Student: The target is a DUF559 domain-containing protein from Pseudonocardiaceae: MVDACRRLSRRIRLTTAHWNVTLASADGVIIGRPDAWYDDVGLAWEIDSRAFHYGPRDYERTLARNSRYAAAGILVVQTLPARLRDNPEAVAAELEKAHRAAAARPRPPVRIVEGS

The starting nanobody is: QVQLVESGGGLVQAGGSLRLSCTASGRTSGIDAMAWFRQAPGKEREFLATVLWSGDGTYYMDSVKGRFTISRDKGKNTVYLQMDSLKPEDTAVYYCTAMELGPPNGHYWGQGTQVTVSS

In silico complex, binder last:
């Protein structure tokens, strides 16, 4: 899955993504670890294979994560692995559109945790 | 619940060094990161540095980067803050914290340890 995501990211000529990095707010609160992070615009890309198999704790984790992203001003795109596999062009278009939207907004005060 | 106990504070001369420790106990399996804050008299509490619990990732405030080093020993459930090149402005109560990204999404605080840097 990561290889397909990396290939797609390169095809659509977005800025370089950071893969599996941990993010923190300016005041040191850990926000999350998105699959891909577009640091220049503050866009997180989540490829979530658990949409059909969520247990109660997994669902609560996703809700808490999304709340932290929203509070931090991070724009998030969530993509099912099956959709990425079956219709990569649609996923690329969605990601490009989100990247442009993020670029049109003030960048959130979010930093990458070094060494993550 | 997670309990945090700081130690290693004290009086040190300007230019000196001090190493703080903080040991976590209780339900520690959910901890994702630990961090240090400080509060000087009459000032707001200030974030200093964070270390990830499952990896080597760190994050420092610019004001302390290069002088302070955060590290951890998972076997002892302990986080450390090595403070070098101390200045009188570093005088404060130093607090250890622990963070959970999953439920219950706790953010736990120790009671603090005093650091006093004399000129």
């Amino acid at each position: 899955m990561v290889d397909a995501c990396r290939r797609l990211s390169r095809r659509i000529r977005l800025t370089t993504a950071h893969w599996n990095v941990t993010l923190a707010s300016a005041d040191g609160v850990i926000i999350g670890r998105p699959d891909a992070w577009y640091d220049d615009v503050g866009l997180a890309w989540e490829i979530d294979s658990r949409a059909f198999h969520y247990g109660p704790r997994d669902y609560e984790r996703t809700l808490a994560r999304n709340s932290r992203y929203a509070a931090a001003g991070i724009l998030v795109v969530q993509t099912l692995p099956a959709r990425l596999r079956d219709n990569p062009e649609a996923v690329a278009a969605e990601l490009e559109k989100a990247h442009r939207a993020a670029a049109a907004r003030p960048r959130p005060p979010v930093r990458i945790v070094e060494g993550s | 619940q997670v309990q945090l106990v700081e130690s290693g504070g004290g009086l040190v001369q300007a230019g000196g060094s001090l190493r703080l420790s903080c040991t976590a106990s209780g339900r520690t399996s959910g901890i994702d990161a630990m961090a240090w804050f400080r509060q000087a008299p009459g000032k707001e509490r200030e974030f200093l540095a964070t270390v990830l619990w499952s990896g080597d990732g760190t994050y420092y405030m610019d004001s302390v980067k290069g002088r302070f080093t955060i590290s951890r020993d998972k076997g002892k459930n302990t986080v450390y803050l090595q403070m070098d090149s101390l200045k009188p402005e570093d005088t404060a109560v130093y607090y250890c914290t622990a963070m959970e990204l999953g439920p219950p999404n706790g953010h736990y605080w120790g009671q603090g340890t005093q650091v006093t840097v004399s000129s």

Every structure and outcome here is a computer prediction, with nothing measured in a lab.

The first step swaps L to E at position 101, numbering each chain sequentially. In the binder's CDR3, L101 touches target I30 and R68, and its backbone hydrogen-bonds to R68. Does the variant bind less well than the start?

Tutor: Yes, it is predicted to bind less well, and no reliable pose emerges. A negative charge might seem suited to R68, but losing leucine's nonpolar contact probably costs more.

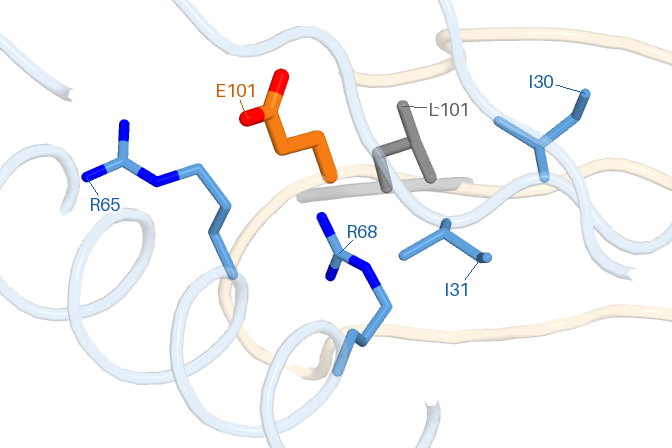
L to E at position 101, with the old side chain gray, the new one orange, and target I30, I31, R65 and R68 blue. These views use one predicted model apiece and draw its polar contacts as dashes; the discussion ignores those that don't recur across predictions.

Student: In CDR2, Y59 touches target A24, G28, R111 and V113 and hydrogen-bonds to the A26 backbone. Would Y to W at position 59 compromise the binder's hold?

Tutor: Yes, that is the prediction. The variant cannot be placed with confidence; perhaps the double ring is too bulky.

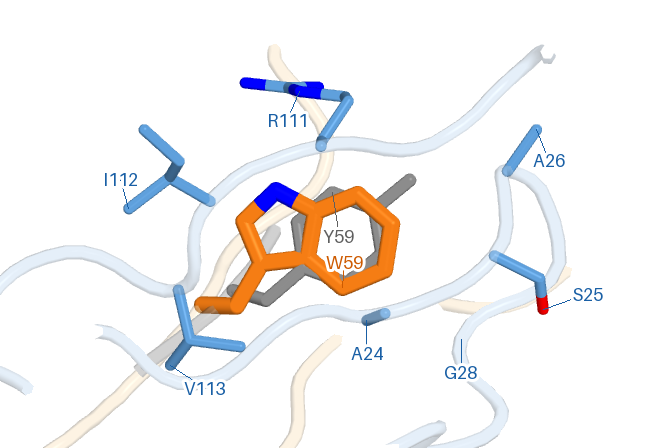
Y to W at position 59, with target A24, A26, G28 and R111.

Student: What's the verdict on L to F at position 101, replacing the leucine against target I30 and R68?

Tutor: Unfavorable: weaker predicted binding, with an uncertain pose. Phenylalanine is also nonpolar, so shape may matter too.

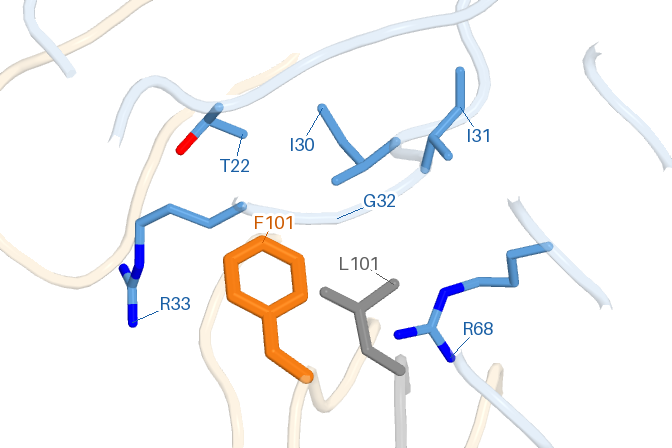
L to F at position 101, with target I30, I31 and R68.

Student: In CDR3, M99 rests against target I30. With M to Q at position 99, does the nanobody bind less well?

Tutor: No, it is predicted to bind far better and becomes the current lead. Q99 keeps the I30 contact and adds a hydrogen bond to that residue's backbone. Glutamine has similar reach to methionine, and its amide probably anchors the target loop.

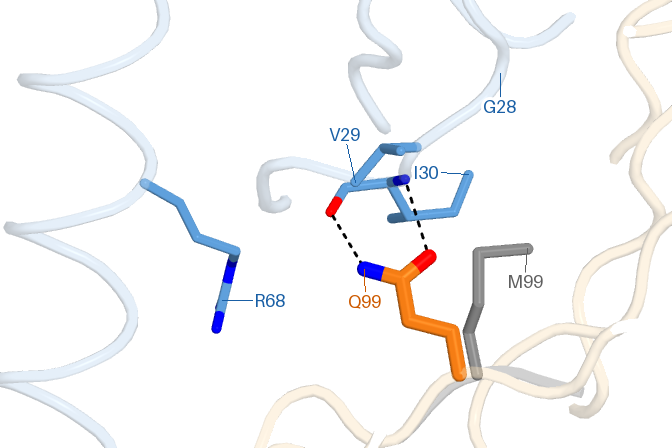
M to Q at position 99, with target G28, V29 and I30.

Student: Would L to Q at position 101, where leucine meets target I30 and R68, compromise the current lead's hold?

Tutor: Yes, the modelled hold weakens greatly. Q101 still touches both and hydrogen-bonds to R68 and the I30 backbone, so the contacts alone don't explain it. Stripping water from an amide here may cost more than those bonds repay.

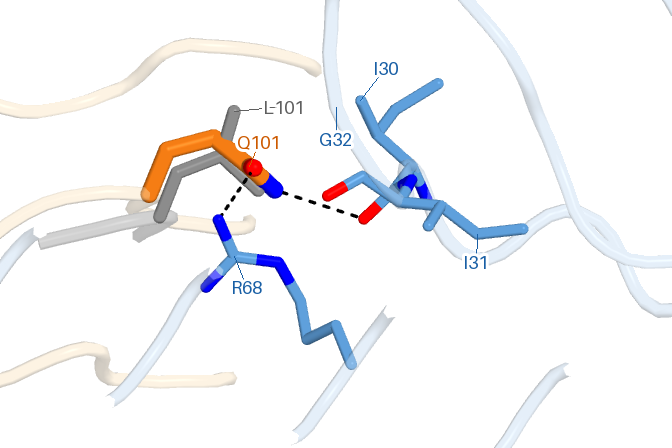
L to Q at position 101, with target I30, G32 and R68.

Student: In CDR2, L52 lies against target T22, I30 and V113. What's the verdict on L to G at position 52?

Tutor: Unfavorable: weaker expected binding. G52 makes no lasting contact and the binder shifts. Its W53 reaches target T22 and I30, and its S54 bonds to R33, but its T50 loses G28 and I30 and its T58 loses E114. Leucine probably helps seat CDR2.

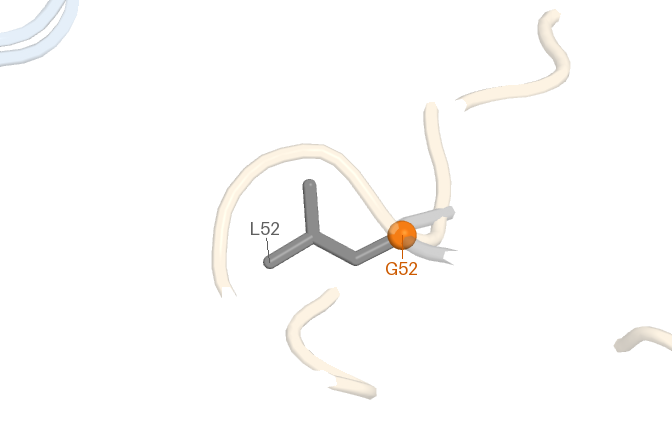
L to G at position 52, with the old binder laid onto the new pose.

Student: Binder Q99 touches target I30 and bonds to its backbone. Does a variant with Q to I at position 99 bind less well?

Tutor: Yes, far less well in the prediction, with no dependable pose. Isoleucine's side chain cannot hydrogen-bond, which supports a role for the amide.

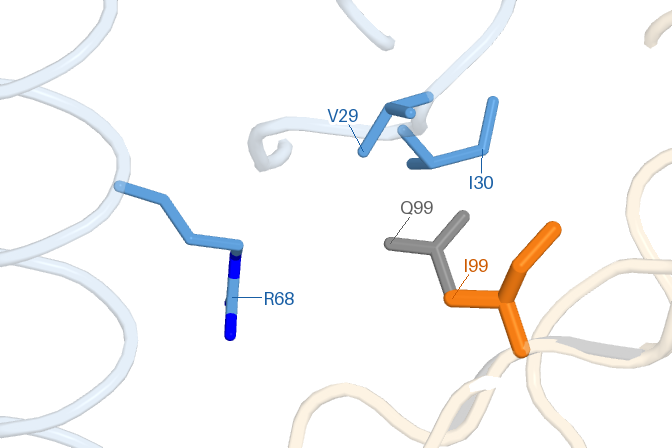
Q to I at position 99, laid onto the earlier design's pose, with target V29, I30 and R68.

Student: Would L to I at position 52 compromise the hold, given leucine's contacts with target T22, I30 and V113?

Tutor: Yes, a looser hold is expected. I52 keeps I30 and V113 but loses T22, and binder T50 loses its bond to target G28. Branching nearer the backbone seems to fit less well.

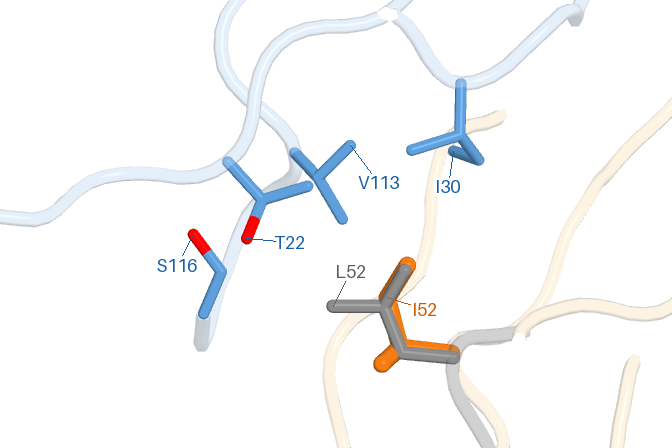
L to I at position 52, with target T22, I30 and V113.

Student: In CDR1, A33 only grazes target I30. What's the verdict on A to V at position 33?

Tutor: Unfavorable: far weaker predicted binding. No trustworthy pose emerges, perhaps because the extra methyl groups have no room.

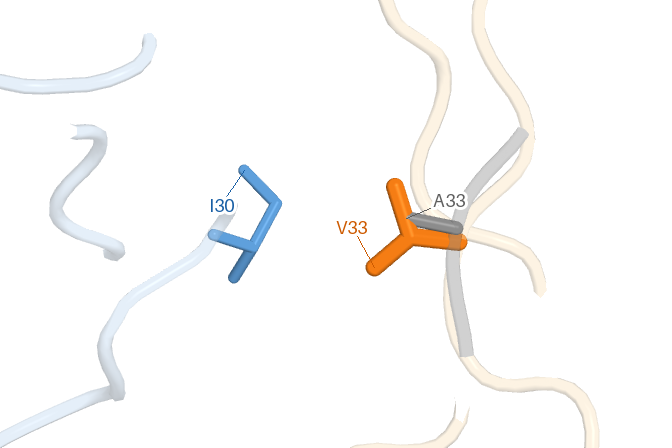
A to V at position 33, with target I30.

Student: In CDR3, H107 just brushes target V29. With H to Y at position 107, does the nanobody bind less well?

Tutor: No, it is predicted to bind better, so Y107 joins Q99 in the current lead. Both now rest against V29. The larger ring probably covers that nonpolar side chain more fully.

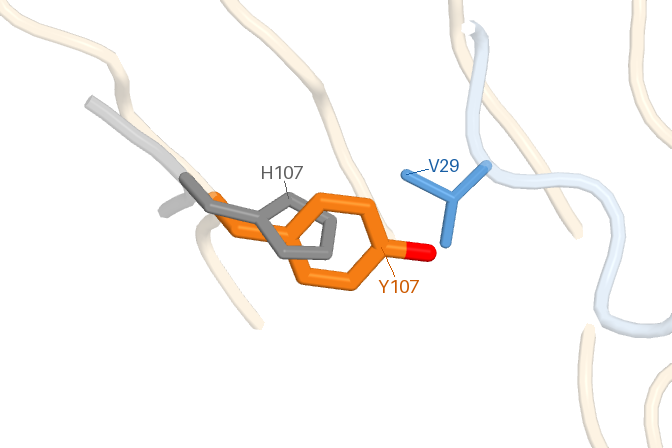
H to Y at position 107, with target V29.

Student: Binder L101 still meets target I30 and R68. Would L to F at position 101 compromise the hold in this new background?

Tutor: Yes, the predicted hold weakens again. F101 keeps leucine's contacts and binder N105 gains target A64 and R68, but binder A33 and T50 lose I30, and T50 loses its G28 bond. The ring may push its neighbors off the target loop.

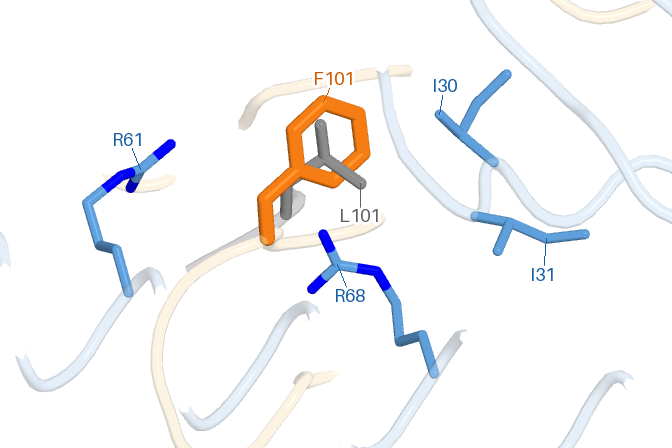
L to F at position 101, with target I30, R61 and R68.

Student: What's the verdict on L to Y at position 52, replacing the leucine against target T22, I30 and V113?

Tutor: Unfavorable: far weaker modelled binding. Y52 keeps only I30. Although binder N105 gains target A64 and R68, binder T50 loses G28 and I30, and T58 loses E114. Tyrosine seems too large to let CDR2 settle.

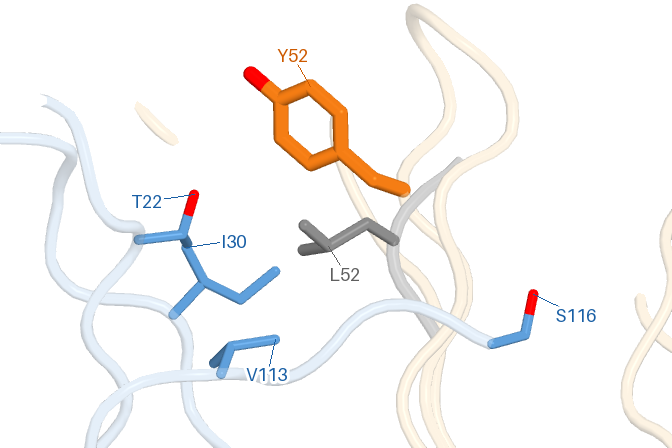
L to Y at position 52, with target T22, I30 and V113.

Student: Binder Y59 now touches target A24, G28 and R111 and bonds to the A26 backbone. Does Y to F at position 59 make it bind less well?

Tutor: No, it is predicted to bind about as well, and the current lead stays. F59 keeps the ring contacts without the A26 bond, while binder A33 loses target I30. The hydroxyl appears dispensable.

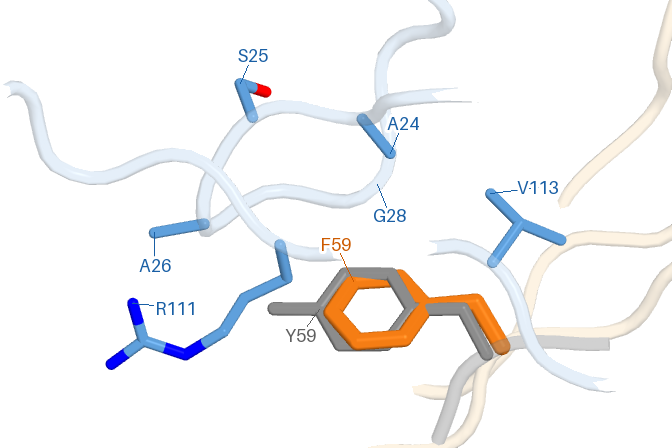
Y to F at position 59, with target A24, A26, G28 and R111.

Student: Binder Q99 touches target V29 and I30 and bonds to the I30 backbone. Would Q to F at position 99 compromise the hold?

Tutor: Yes, severely, by the prediction, and the pose becomes uncertain. Like methionine and isoleucine, phenylalanine lacks the amide that probably secures this spot.

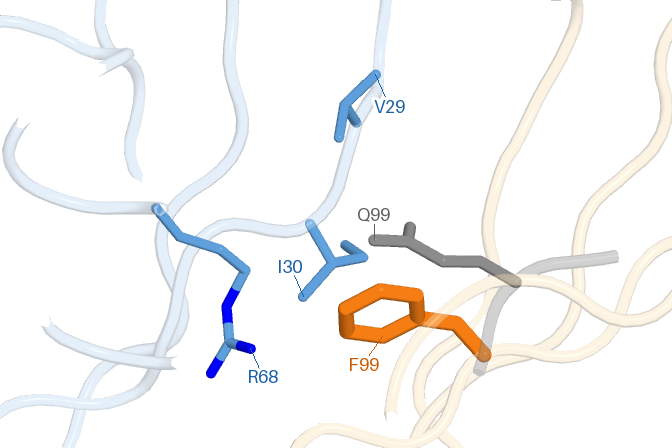
Q to F at position 99, with target V29, I30 and R68.

Student: What's the verdict on L to Y at position 101, where leucine contacts target I30 and R68?

Tutor: Unfavorable: far weaker computed binding, with no reliable placement. Tyrosine combines bulk with a polar tip, and both seem unwelcome here.

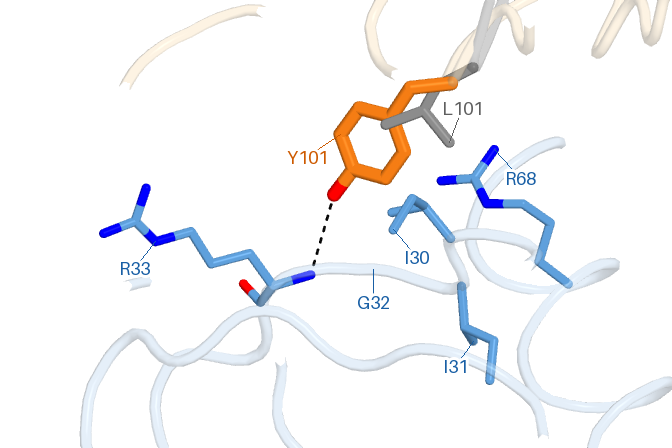
L to Y at position 101, with target I30, R33 and R68.

Student: This step swaps Y to I at position 59, replacing the tyrosine that touches target A24, G28 and R111 and bonds to A26. Does the variant bind less well?

Tutor: No, it is predicted to bind better, and I59 enters the current lead. It touches only R111, and binder T50 loses target I30, but the backbone of binder Y60 gains a hydrogen bond to R111. A smaller, branched side chain may let that backbone approach the arginine.

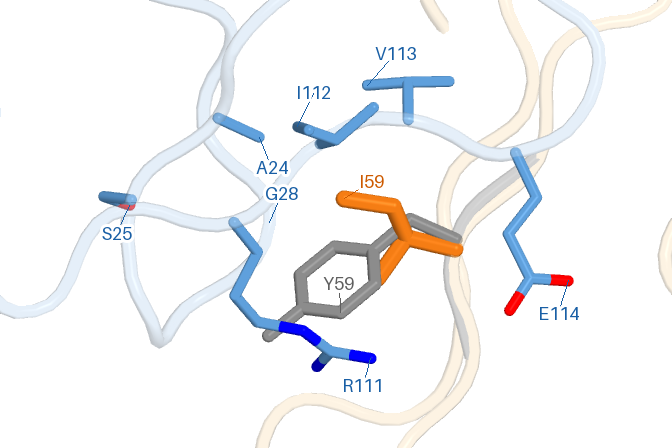
Y to I at position 59, with target A24, G28, R111 and V113.

Student: In CDR3, G106 has no lasting target contact. Would G to P at position 106 compromise the hold?

Tutor: Unlikely; the predicted hold stays about the same, and the swap is not kept. P106 also stays clear of the target. Binder T50 regains target I30, and binder P103 and N105 reach A64, without evident benefit.

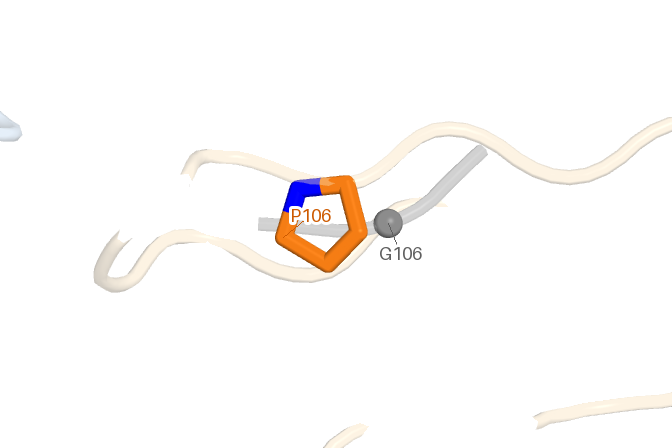
G to P at position 106, with no target residue near enough to draw.

Student: Nearby P104 also lacks a steady target contact. What's the verdict on P to G at position 104?

Tutor: Indifferent: no real change in predicted binding, so P104 stays. G104 finds no partner either, though binder T50 regains target I30 and binder N105 touches and bonds to R68. This position probably contributes little directly.

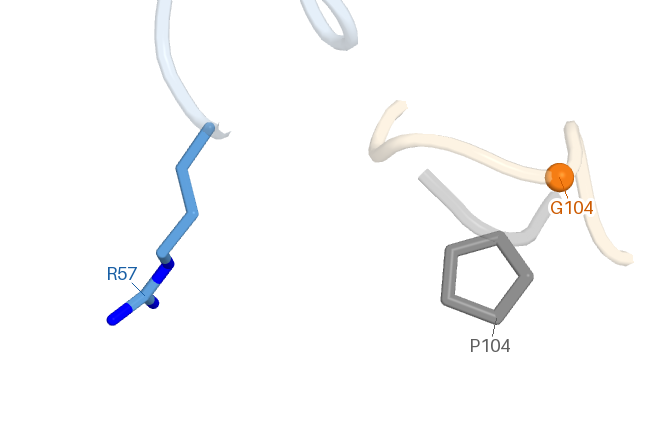
P to G at position 104, with target R57.

Student: Binder A33 now sits against target I30. With A to L at position 33, does the variant bind less well than the current lead?

Tutor: Yes, it is predicted to bind far less well, with no convincing pose. As with valine, crowding beside I30 is the likely cause.

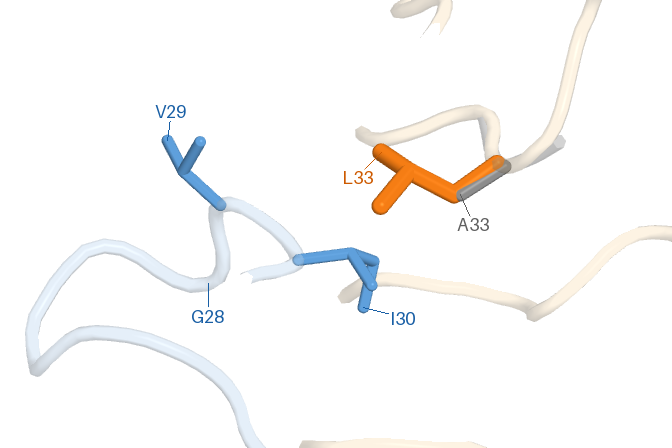
A to L at position 33, laid onto the earlier design's pose, with target G28, V29 and I30.

Student: Which design is best overall?

Tutor: The one combining M to Q at position 99, H to Y at position 107 and Y to I at position 59. Its interface is confidently modelled, and it is predicted to bind far better than the start.

Its sequence is: QVQLVESGGGLVQAGGSLRLSCTASGRTSGIDAMAWFRQAPGKEREFLATVLWSGDGTIYMDSVKGRFTISRDKGKNTVYLQMDSLKPEDTAVYYCTAQELGPPNGYYWGQGTQVTVSS

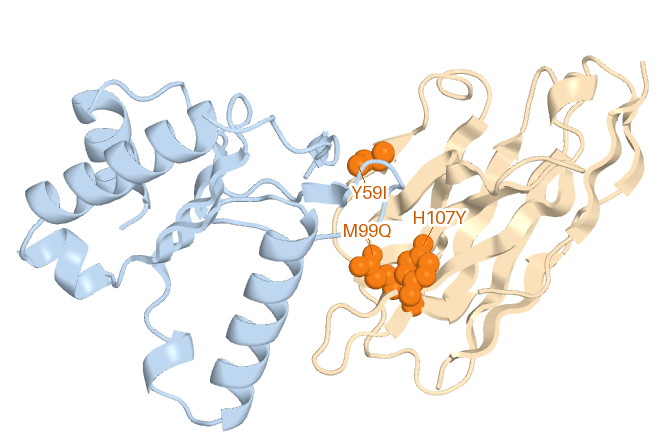
The final complex, with the target pale blue, the binder pale orange and the changed side chains as orange spheres.

Student: So what does this target want from a binder?

Tutor: The predictions favor a close fit around the target loop from D27 to I30. On the binder, that means a small alanine at 33, leucines at 52 and 101 against I30, glutamine at 99 to bond with the I30 backbone, and tyrosine at 107 over V29. Beside target R111, they prefer isoleucine at 59 to the aromatic residues tried.

Other binder positions support the modelled interface but are untested: F47 against target D27 and G28, T50 bonded to G28, P103 against E60 and R61, and T58 and K65 holding E114 by a backbone bond and a salt bridge respectively.

The predictions disfavor larger side chains at 33, nonpolar ones at 99, tryptophan at 59, polar or aromatic ones at 101, and shrinking, rebranching or enlarging L52. Positions 104 and 106 tolerate the swaps tried, but the extra contacts they bring nearby give no predicted gain.